User: What is the target, and where does the binder sit on it?

Model: It is a Mycobacterium hydroxylase, possibly just one domain of it. The binder, a nanobody, is modelled against a mostly helical surface with both hydrophobic and charged side chains. All structures and outcomes here are computed predictions, untested by experiment.

User: The target sequence is: MTAPKSPAPPAATSEQLTDSVSSGVSADHPGVNELFALLAYGEVAAFYRLTDEARMAPNLRGRINMASMAAAEMNHYEVLRDSLERRGVDVVPAMTKYASALENYHRG

The starting nanobody, numbered sequentially rather than by an antibody scheme, is: EVKLVESGGGLVQPGGSLRLSCAASGSILDFLLLGWYRQTPGKQRDLVADILPGGVTDYGDSVKGRFTISRDNTKNTVYLQMNSLKPEDTAVYYCYGISKSLKEYWGQGTQVTVSS

Modelled complex:
């Protein structure tokens, strides 16, 4: 079992990442492209986490609430994707380095 | 609801300078990203410059060294200083932002024309 593994940086919402960038002055990063790719991966991961929680909800109202939250995460992903595409960046390859680093938890 | 409003566009001769301003009706501290795009008719909007809250900036290749983006949090304003302007800089310039809640905002645009 586990925690919210995880692939999302669940503690790292867009506001938390913005605060970290502000305080770190790009200490180990990157510009907009890397930040947005990290956030985009986090939104997709949050979507899957919320759909798992919706499946486990005890009643239909709870399921609908969790599904609505999951849909909002995908809307956030789309904003990030569209911004990256205007900058000439394909979002899926850009996200890939975060997917493998985060998916290698003991699932199996 | 937050709005972004541009000003400062106009006609300028090649080699001249302009400063664009983008005022936010809310706090610019609510933005993850603020910046400028430009568009000529029939083309997609191209990145000109953007800025993160910590001051990290990025620029389109064709404007590096000539344009400078900055922000003034006390005035809720982002600036684009455009120096050494060329005819190819002629475009509508849009202020652009993504809030910390990941909502996208565009200004209405301001025309910049570089011509003799």
């Amino acid at each position: 079992m586990t925690a919210p593994k995880s692939p999302a940086p669940p503690a790292a919402t867009s506001e938390q990442l913005t605060d970290s960038v502000s305080s770190g002055v790009s200490a180990d990063h990157p510009g907009v492209n890397e930040l947005f790719a990290l956030l985009a991966y986090g939104e997709v991961a949050a979507f899957y986490r919320l759909t798992d929680e919706a499946r486990m909800a005890p009643n239909l109202r709870g399921r609908i609430n969790m599904a609505s939250m999951a849909a909002a995460e995908m809307n956030h992903y789309e904003v990030l994707r569209d911004s990256l595409e205007r900058r000439g960046v394909d979002v899926v390859p850009a996200m890939t380095k975060y997917a493998s680093a985060l998916e290698n938890y003991h699932r199996g | 609801e937050v709005k972004l409003v541009e000003s400062g566009g106009g006609l300028v001769q090649p080699g001249g300078s302009l400063r664009l301003s983008c005022a936010a009706s809310g706090s610019i501290l609510d933005f993850l990203l603020l910046g400028w795009y430009r568009q000529t008719p029939g083309k997609q909007r191209d990145l000109v410059a953007d800025i993160l809250p910590g001051g990290v900036t990025d620029y389109g290749d064709s404007v590096k060294g000539r344009f400078t983006i900055s922000r003034d949090n006390t005035k809720n304003t982002v600036y684009l200083q455009m120096n050494s302007l060329k005819p190819e800089d002629t475009a509508v310039y849009y202020c652009y932002g993504i809030s910390k809640s990941l909502k996208e905002y565009w200004g209405q645009g301001t025309q910049v024309t570089v011509s003799s």

Each variant is compared with the template, the best design so far. With lysine 100 to phenylalanine and leucine 102 to isoleucine, both in CDR3, does the nanobody bind less or more avidly?

Model: More avidly, by prediction, so this becomes the template. Lys100 lay against the target's Thr18, and the phenylalanine reaches Ser22 as well. Leu102 touched the target's Ser14, Glu43, His76 and Leu80; isoleucine keeps His76 and Leu80 and trades the polar pair for Val79, plausibly a better match for a hydrocarbon side chain. The binder's Leu32 and Pro53 also pick up the target's Val21, while its Ile98 loses Val79. Neither mutation can be credited alone.

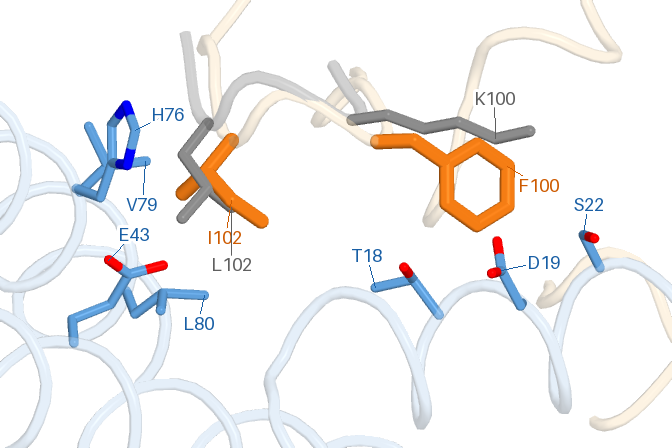
Leucine 102 to isoleucine and lysine 100 to phenylalanine near the target's Thr18, Ser22, His76, Val79 and Leu80, with old side chains gray, new ones orange and target residues blue. These views use one predicted model apiece and draw its polar contacts as dashes; the text counts only contacts that most of the models share.

User: Do leucine 32 to serine, leucine 33 to glutamine, tyrosine 96 to arginine and glutamate 104 to leucine strengthen or weaken the complex?

Model: They are predicted to weaken it greatly, leaving no reliable pose. The CDR1 leucines covered the target's Phe36, Val21 and Val32, which polar replacements would suit poorly. In CDR3, Tyr96 hydrogen-bonded to the target's Arg86 and Glu104 formed a salt bridge with it. The variant removes that negative charge and brings a positive one close. Any of these could contribute.

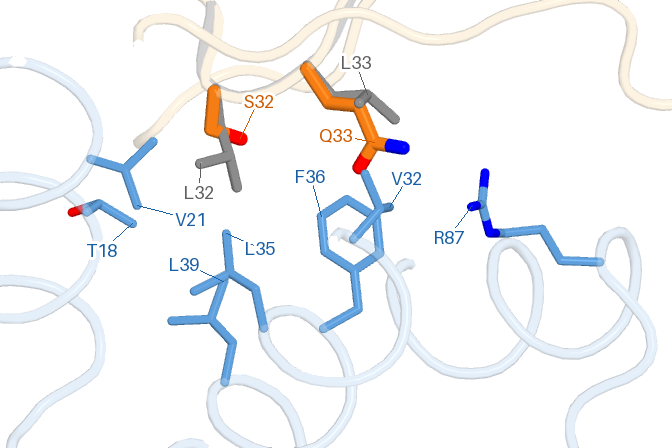
Leucine 32 to serine and leucine 33 to glutamine, laid onto the template's pose near the target's Val21, Val32 and Phe36.

User: How is recognition affected by leucine 33 to tryptophan, proline 53 to tryptophan, serine 101 to glutamate and isoleucine 102 to tyrosine?

Model: Predicted recognition suffers badly, and the nanobody has no convincing placement. Leu33 rested on the target's Val32 and Phe36, CDR2's Pro53 on Val21, and Ile102 on His76, Val79 and Leu80. Ser101 made a backbone hydrogen bond to His76. Large rings may crowd these contacts, though the culprit is unclear.

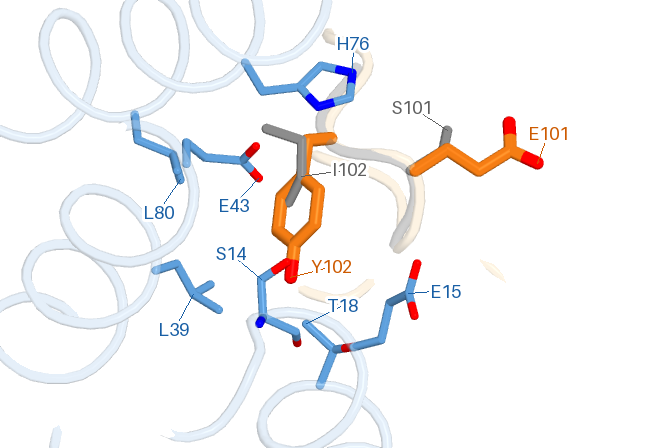
Isoleucine 102 to tyrosine and serine 101 to glutamate, laid onto the template's pose near the target's Glu43, His76 and Leu80.

User: Explain what serine 99 to threonine and serine 101 to glutamine do to binding.

Model: They enhance predicted binding, and both enter the template. Position 99 in CDR3 has no stable target contact before or after. Gln101 only grazes the target's His76, where serine had the backbone hydrogen bond, and the binder's Leu32 loses the target's Val21. The contacts do not explain the gain.

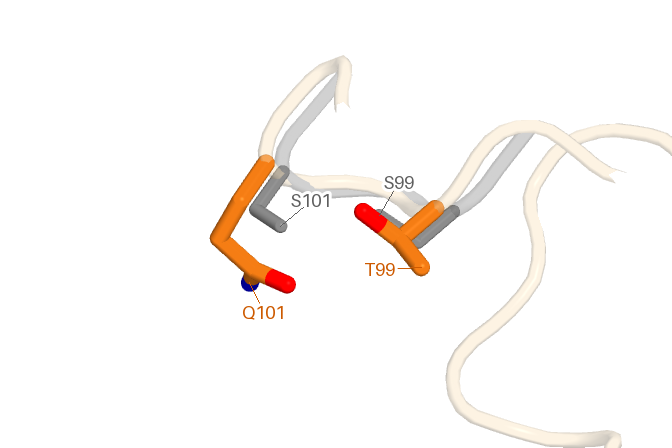
Serine 101 to glutamine and serine 99 to threonine, with no target residue close enough to draw.

User: With leucine 32 to methionine, valine 56 to histidine, isoleucine 98 to aspartate and glutamine 101 to tyrosine, would the binder hold on more firmly?

Model: No, it is expected to hold far less firmly, with no dependable pose. Leu32 sat against the target's Leu35 and Phe36, CDR2's Val56 against His29, and CDR3's Ile98 against Phe36, while Gln101 skimmed His76. Burying aspartate beside a phenyl ring would be costly, making it a suspect, but the other mutations are not cleared.

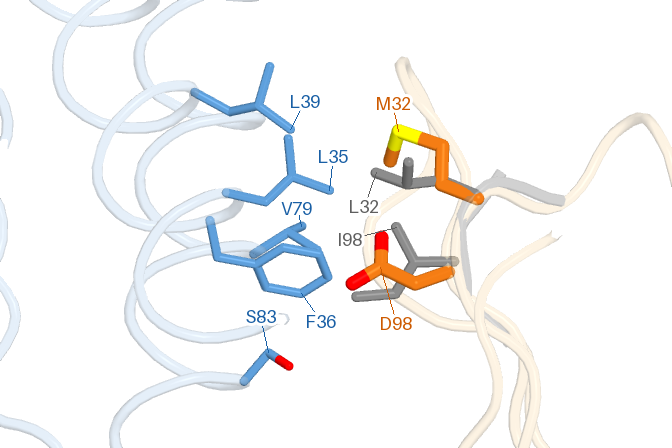
Leucine 32 to methionine and isoleucine 98 to aspartate, laid onto the template's pose near the target's Leu35, Phe36 and Val79.

User: What affinity change is expected for leucine 32 to valine, leucine 33 to alanine, tyrosine 96 to glutamine and isoleucine 98 to serine?

Model: A large predicted decrease, with no credible complex. Leu32, Leu33 and Ile98 all met the target's Phe36, and shrinking them together probably leaves that ring poorly covered. The tyrosine that hydrogen-bonded to the target's Arg86 goes too.

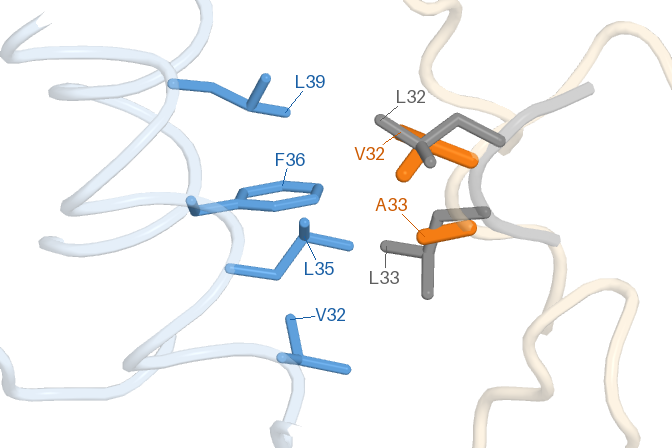
Leucine 32 to valine and leucine 33 to alanine, laid onto the template's pose near the target's Val32, Leu35 and Phe36.

User: Does the variant with aspartate 30 to asparagine, proline 53 to glutamine, glycine 54 to threonine and valine 56 to tyrosine bind less or more avidly?

Model: More avidly in the prediction, and it is the new template. Val56 touched the target's His29, whereas tyrosine lies against Gly31 and Val32. Glycine has no side chain, so a flat ring can settle close to its backbone. Positions 30 in CDR1 and 53 in CDR2 have no lasting contact either way, and Thr54 gives up Gly54's faint touch on the target's Gly24. The tyrosine is a plausible contributor, but its effect is not isolated.

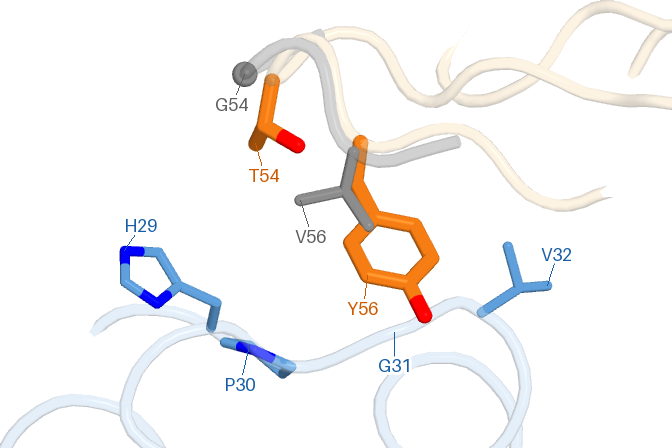
Valine 56 to tyrosine and glycine 54 to threonine near the target's His29, Pro30, Gly31 and Val32.

User: Do aspartate 58 to glycine and tyrosine 96 to tryptophan strengthen or weaken the complex?

Model: They weaken the modelled complex. CDR2's Asp58 formed a salt bridge with the target's Arg87, and glycine makes no regular contact. Tyr96 lay along the target's Arg86 and hydrogen-bonded to it and Ser83; tryptophan, lacking the hydroxyl, meets Phe36 instead. The pose shifts, and the binder's Leu32, Leu52 and Tyr56 lose Phe36, Leu35 and Gly31 respectively. The polar links may help keep the hydrophobic contacts aligned.

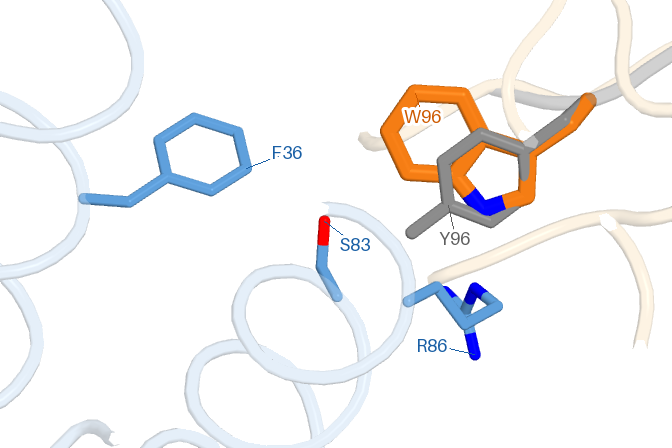
Tyrosine 96 to tryptophan near the target's Phe36, Ser83 and Arg86, with the template laid onto the new pose.

User: What happens to recognition with aspartate 50 to threonine and tyrosine 96 to arginine?

Model: It is predicted to suffer severely, and no trustworthy pose emerges. CDR2's Asp50 also paired with the target's Arg87, a salt bridge that neutral threonine cannot make. Arginine at 96 replaces the partner of the target's Ser83 and Arg86 with a charge likely to repel the latter.

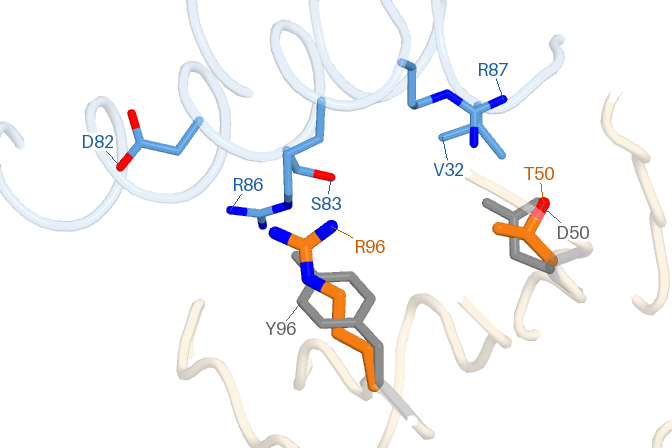
Tyrosine 96 to arginine and aspartate 50 to threonine, laid onto the template's pose near the target's Ser83, Arg86 and Arg87.

User: Explain what aspartate 50 to leucine and phenylalanine 100 to tryptophan do to binding.

Model: They sharply impair predicted binding, leaving the placement unresolved. Phe100 only brushes the target's Ser14 in this template, while Asp50 has its salt bridge to Arg87. Losing that charge seems the likelier cause, although the bulkier tryptophan could also interfere.

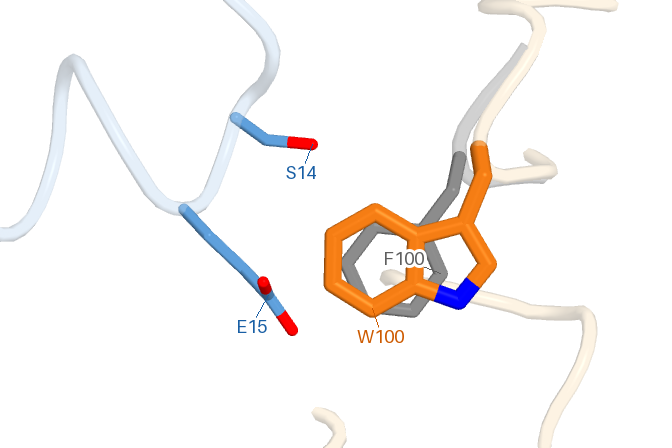
Phenylalanine 100 to tryptophan, laid onto the template's pose near the target's Ser14 and Glu15.

User: Would tyrosine 56 to leucine and aspartate 58 to tryptophan give a firmer hold?

Model: No, the computed hold is much weaker. Leucine scarcely reaches the target's Gly31, where tyrosine covered both it and Val32. Tryptophan makes only glancing contact with the target's Arg87 in place of the salt bridge. The pose moves, and a new hydrogen bond from the binder's framework Tyr37 to the target's Arg86 apparently cannot compensate.

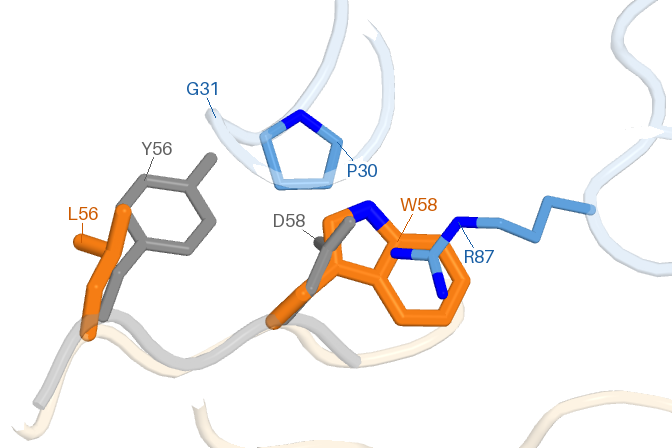
Tyrosine 56 to leucine and aspartate 58 to tryptophan near the target's Pro30, Gly31 and Arg87, with the template laid onto the new pose.

User: What is the expected affinity change for leucine 32 to serine and isoleucine 102 to glycine?

Model: A steep predicted drop, without a reliable pose. Leu32 covered the target's Leu35 and Phe36, and Ile102 nestled against His76, Val79 and Leu80. The variant probably strips hydrophobic packing from both patches, and glycine may also loosen CDR3.

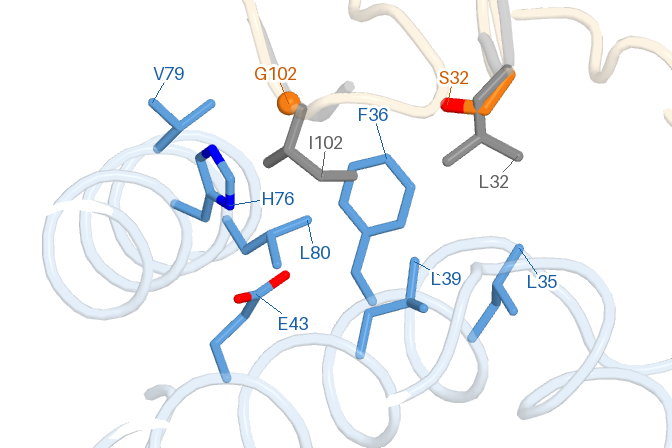
Isoleucine 102 to glycine and leucine 32 to serine, laid onto the template's pose near the target's Leu35, Phe36, His76, Val79 and Leu80.

User: Is binding less or more avid with aspartate 50 to glutamate, tyrosine 56 to isoleucine, isoleucine 98 to leucine and glutamine 101 to aspartate?

Model: Far less avid, by prediction, with no convincing arrangement. Glutamate keeps the charge that paired with the target's Arg87 but is longer, and leucine branches differently from the isoleucine on Phe36. The ring over the target's Gly31 and Val32 is also lost, and a charge appears near His76. Exact shape may matter, but these effects cannot be separated.

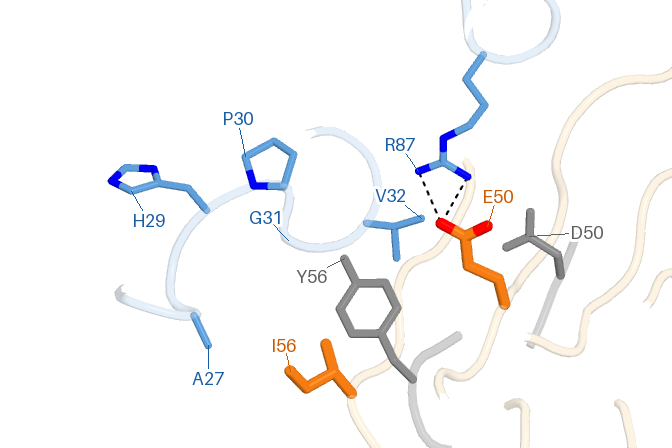
Tyrosine 56 to isoleucine and aspartate 50 to glutamate near the target's Gly31, Val32 and Arg87.

User: Do aspartate 50 to asparagine, tyrosine 56 to threonine, tyrosine 96 to phenylalanine and isoleucine 102 to leucine strengthen or weaken the complex?

Model: They weaken it greatly in the prediction, and no pose is dependable. Asparagine lacks the charge for the target's Arg87, phenylalanine the hydroxyl for Ser83 and Arg86, and threonine the ring that covered Gly31 and Val32. Leucine at 102, beside the target's His76 and Leu80, was compatible with the starting pose, so it is a weaker suspect.

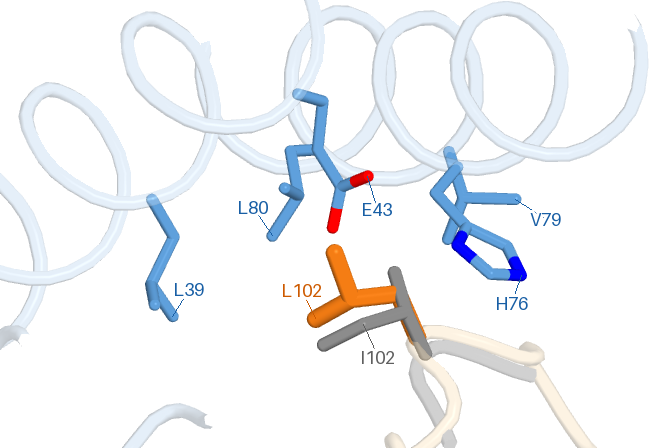
Isoleucine 102 to leucine, laid onto the template's pose near the target's His76, Val79 and Leu80.

User: How does recognition respond to aspartate 58 to valine, tyrosine 96 to phenylalanine, phenylalanine 100 to aspartate and glutamate 104 to aspartate?

Model: Modelled recognition suffers heavily. Val58 loses the salt bridge to the target's Arg87 and just grazes Val32. Phe96 still lies along Arg86 but makes no hydrogen bonds. Asp104 keeps Glu104's contact with Val79 yet loses the Arg86 salt bridge, perhaps because it is shorter. Asp100 gives up the light touch on Ser14. The binder's Leu32, Leu52 and Tyr56 again lose the target's Phe36, Leu35 and Gly31.

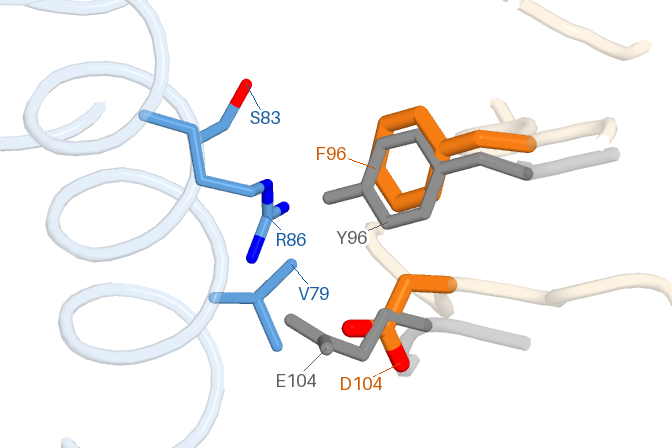
Tyrosine 96 to phenylalanine and glutamate 104 to aspartate near the target's Val79, Ser83 and Arg86.

User: Explain what leucine 33 to phenylalanine and isoleucine 102 to tyrosine do to binding.

Model: They are predicted to impair it severely, leaving no credible pose. Leu33 fitted against the target's Val32 and Phe36, and Ile102 against His76, Val79 and Leu80. As in the earlier variant with rings at both positions, at least one site may lack room for an aromatic.

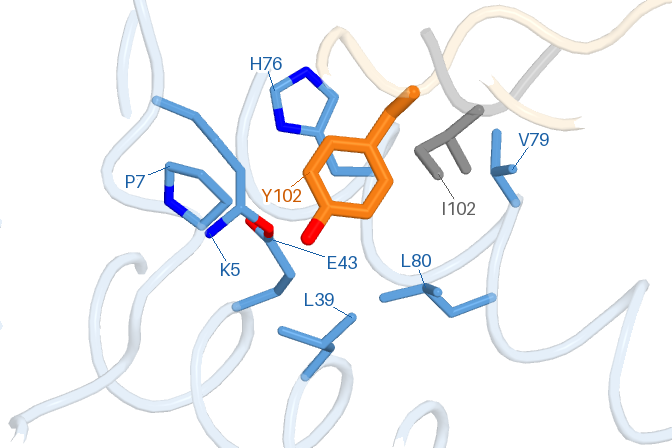
Isoleucine 102 to tyrosine near the target's Glu43, His76, Val79 and Leu80.

User: Which design is best overall?

Model: The template carrying Asn30, Gln53, Thr54, Tyr56, Thr99, Phe100, Gln101 and Ile102. It is predicted to bind far better than the start, with moderate confidence in its interface.

Its sequence is: EVKLVESGGGLVQPGGSLRLSCAASGSILNFLLLGWYRQTPGKQRDLVADILQTGYTDYGDSVKGRFTISRDNTKNTVYLQMNSLKPEDTAVYYCYGITFQIKEYWGQGTQVTVSS

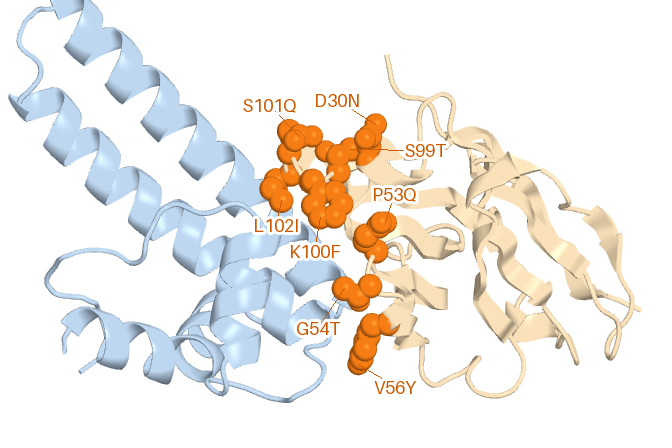
The whole final complex, with the target pale blue, the binder pale orange and side chains that differ from the start as orange spheres.

User: What does this target want from a binder?

Model: The predictions favor aliphatic side chains on its hydrophobic patches: the binder's Leu32, Leu33, Leu52 and Ile98 around the target's Val32, Leu35 and Phe36, and Ile102 against His76, Val79 and Leu80. They also favor a tyrosine at binder position 56, over the target's Gly31 and Val32.

The target's arginines appear to want acidic and hydrogen-bonding partners. Arg87 pairs with the binder's Asp50 and Asp58. Arg86 takes a salt bridge from Glu104, a hydrogen bond from Tyr96, which also reaches Ser83, and packing from the framework's Tyr37 and Trp106.

Mutations always came in groups, so single-position lessons are inferences. Still, the predictions argue against removing or resizing those acids, replacing Tyr96, putting small or polar residues on the hydrophobic patches, or placing aromatic rings at both 33 and 102.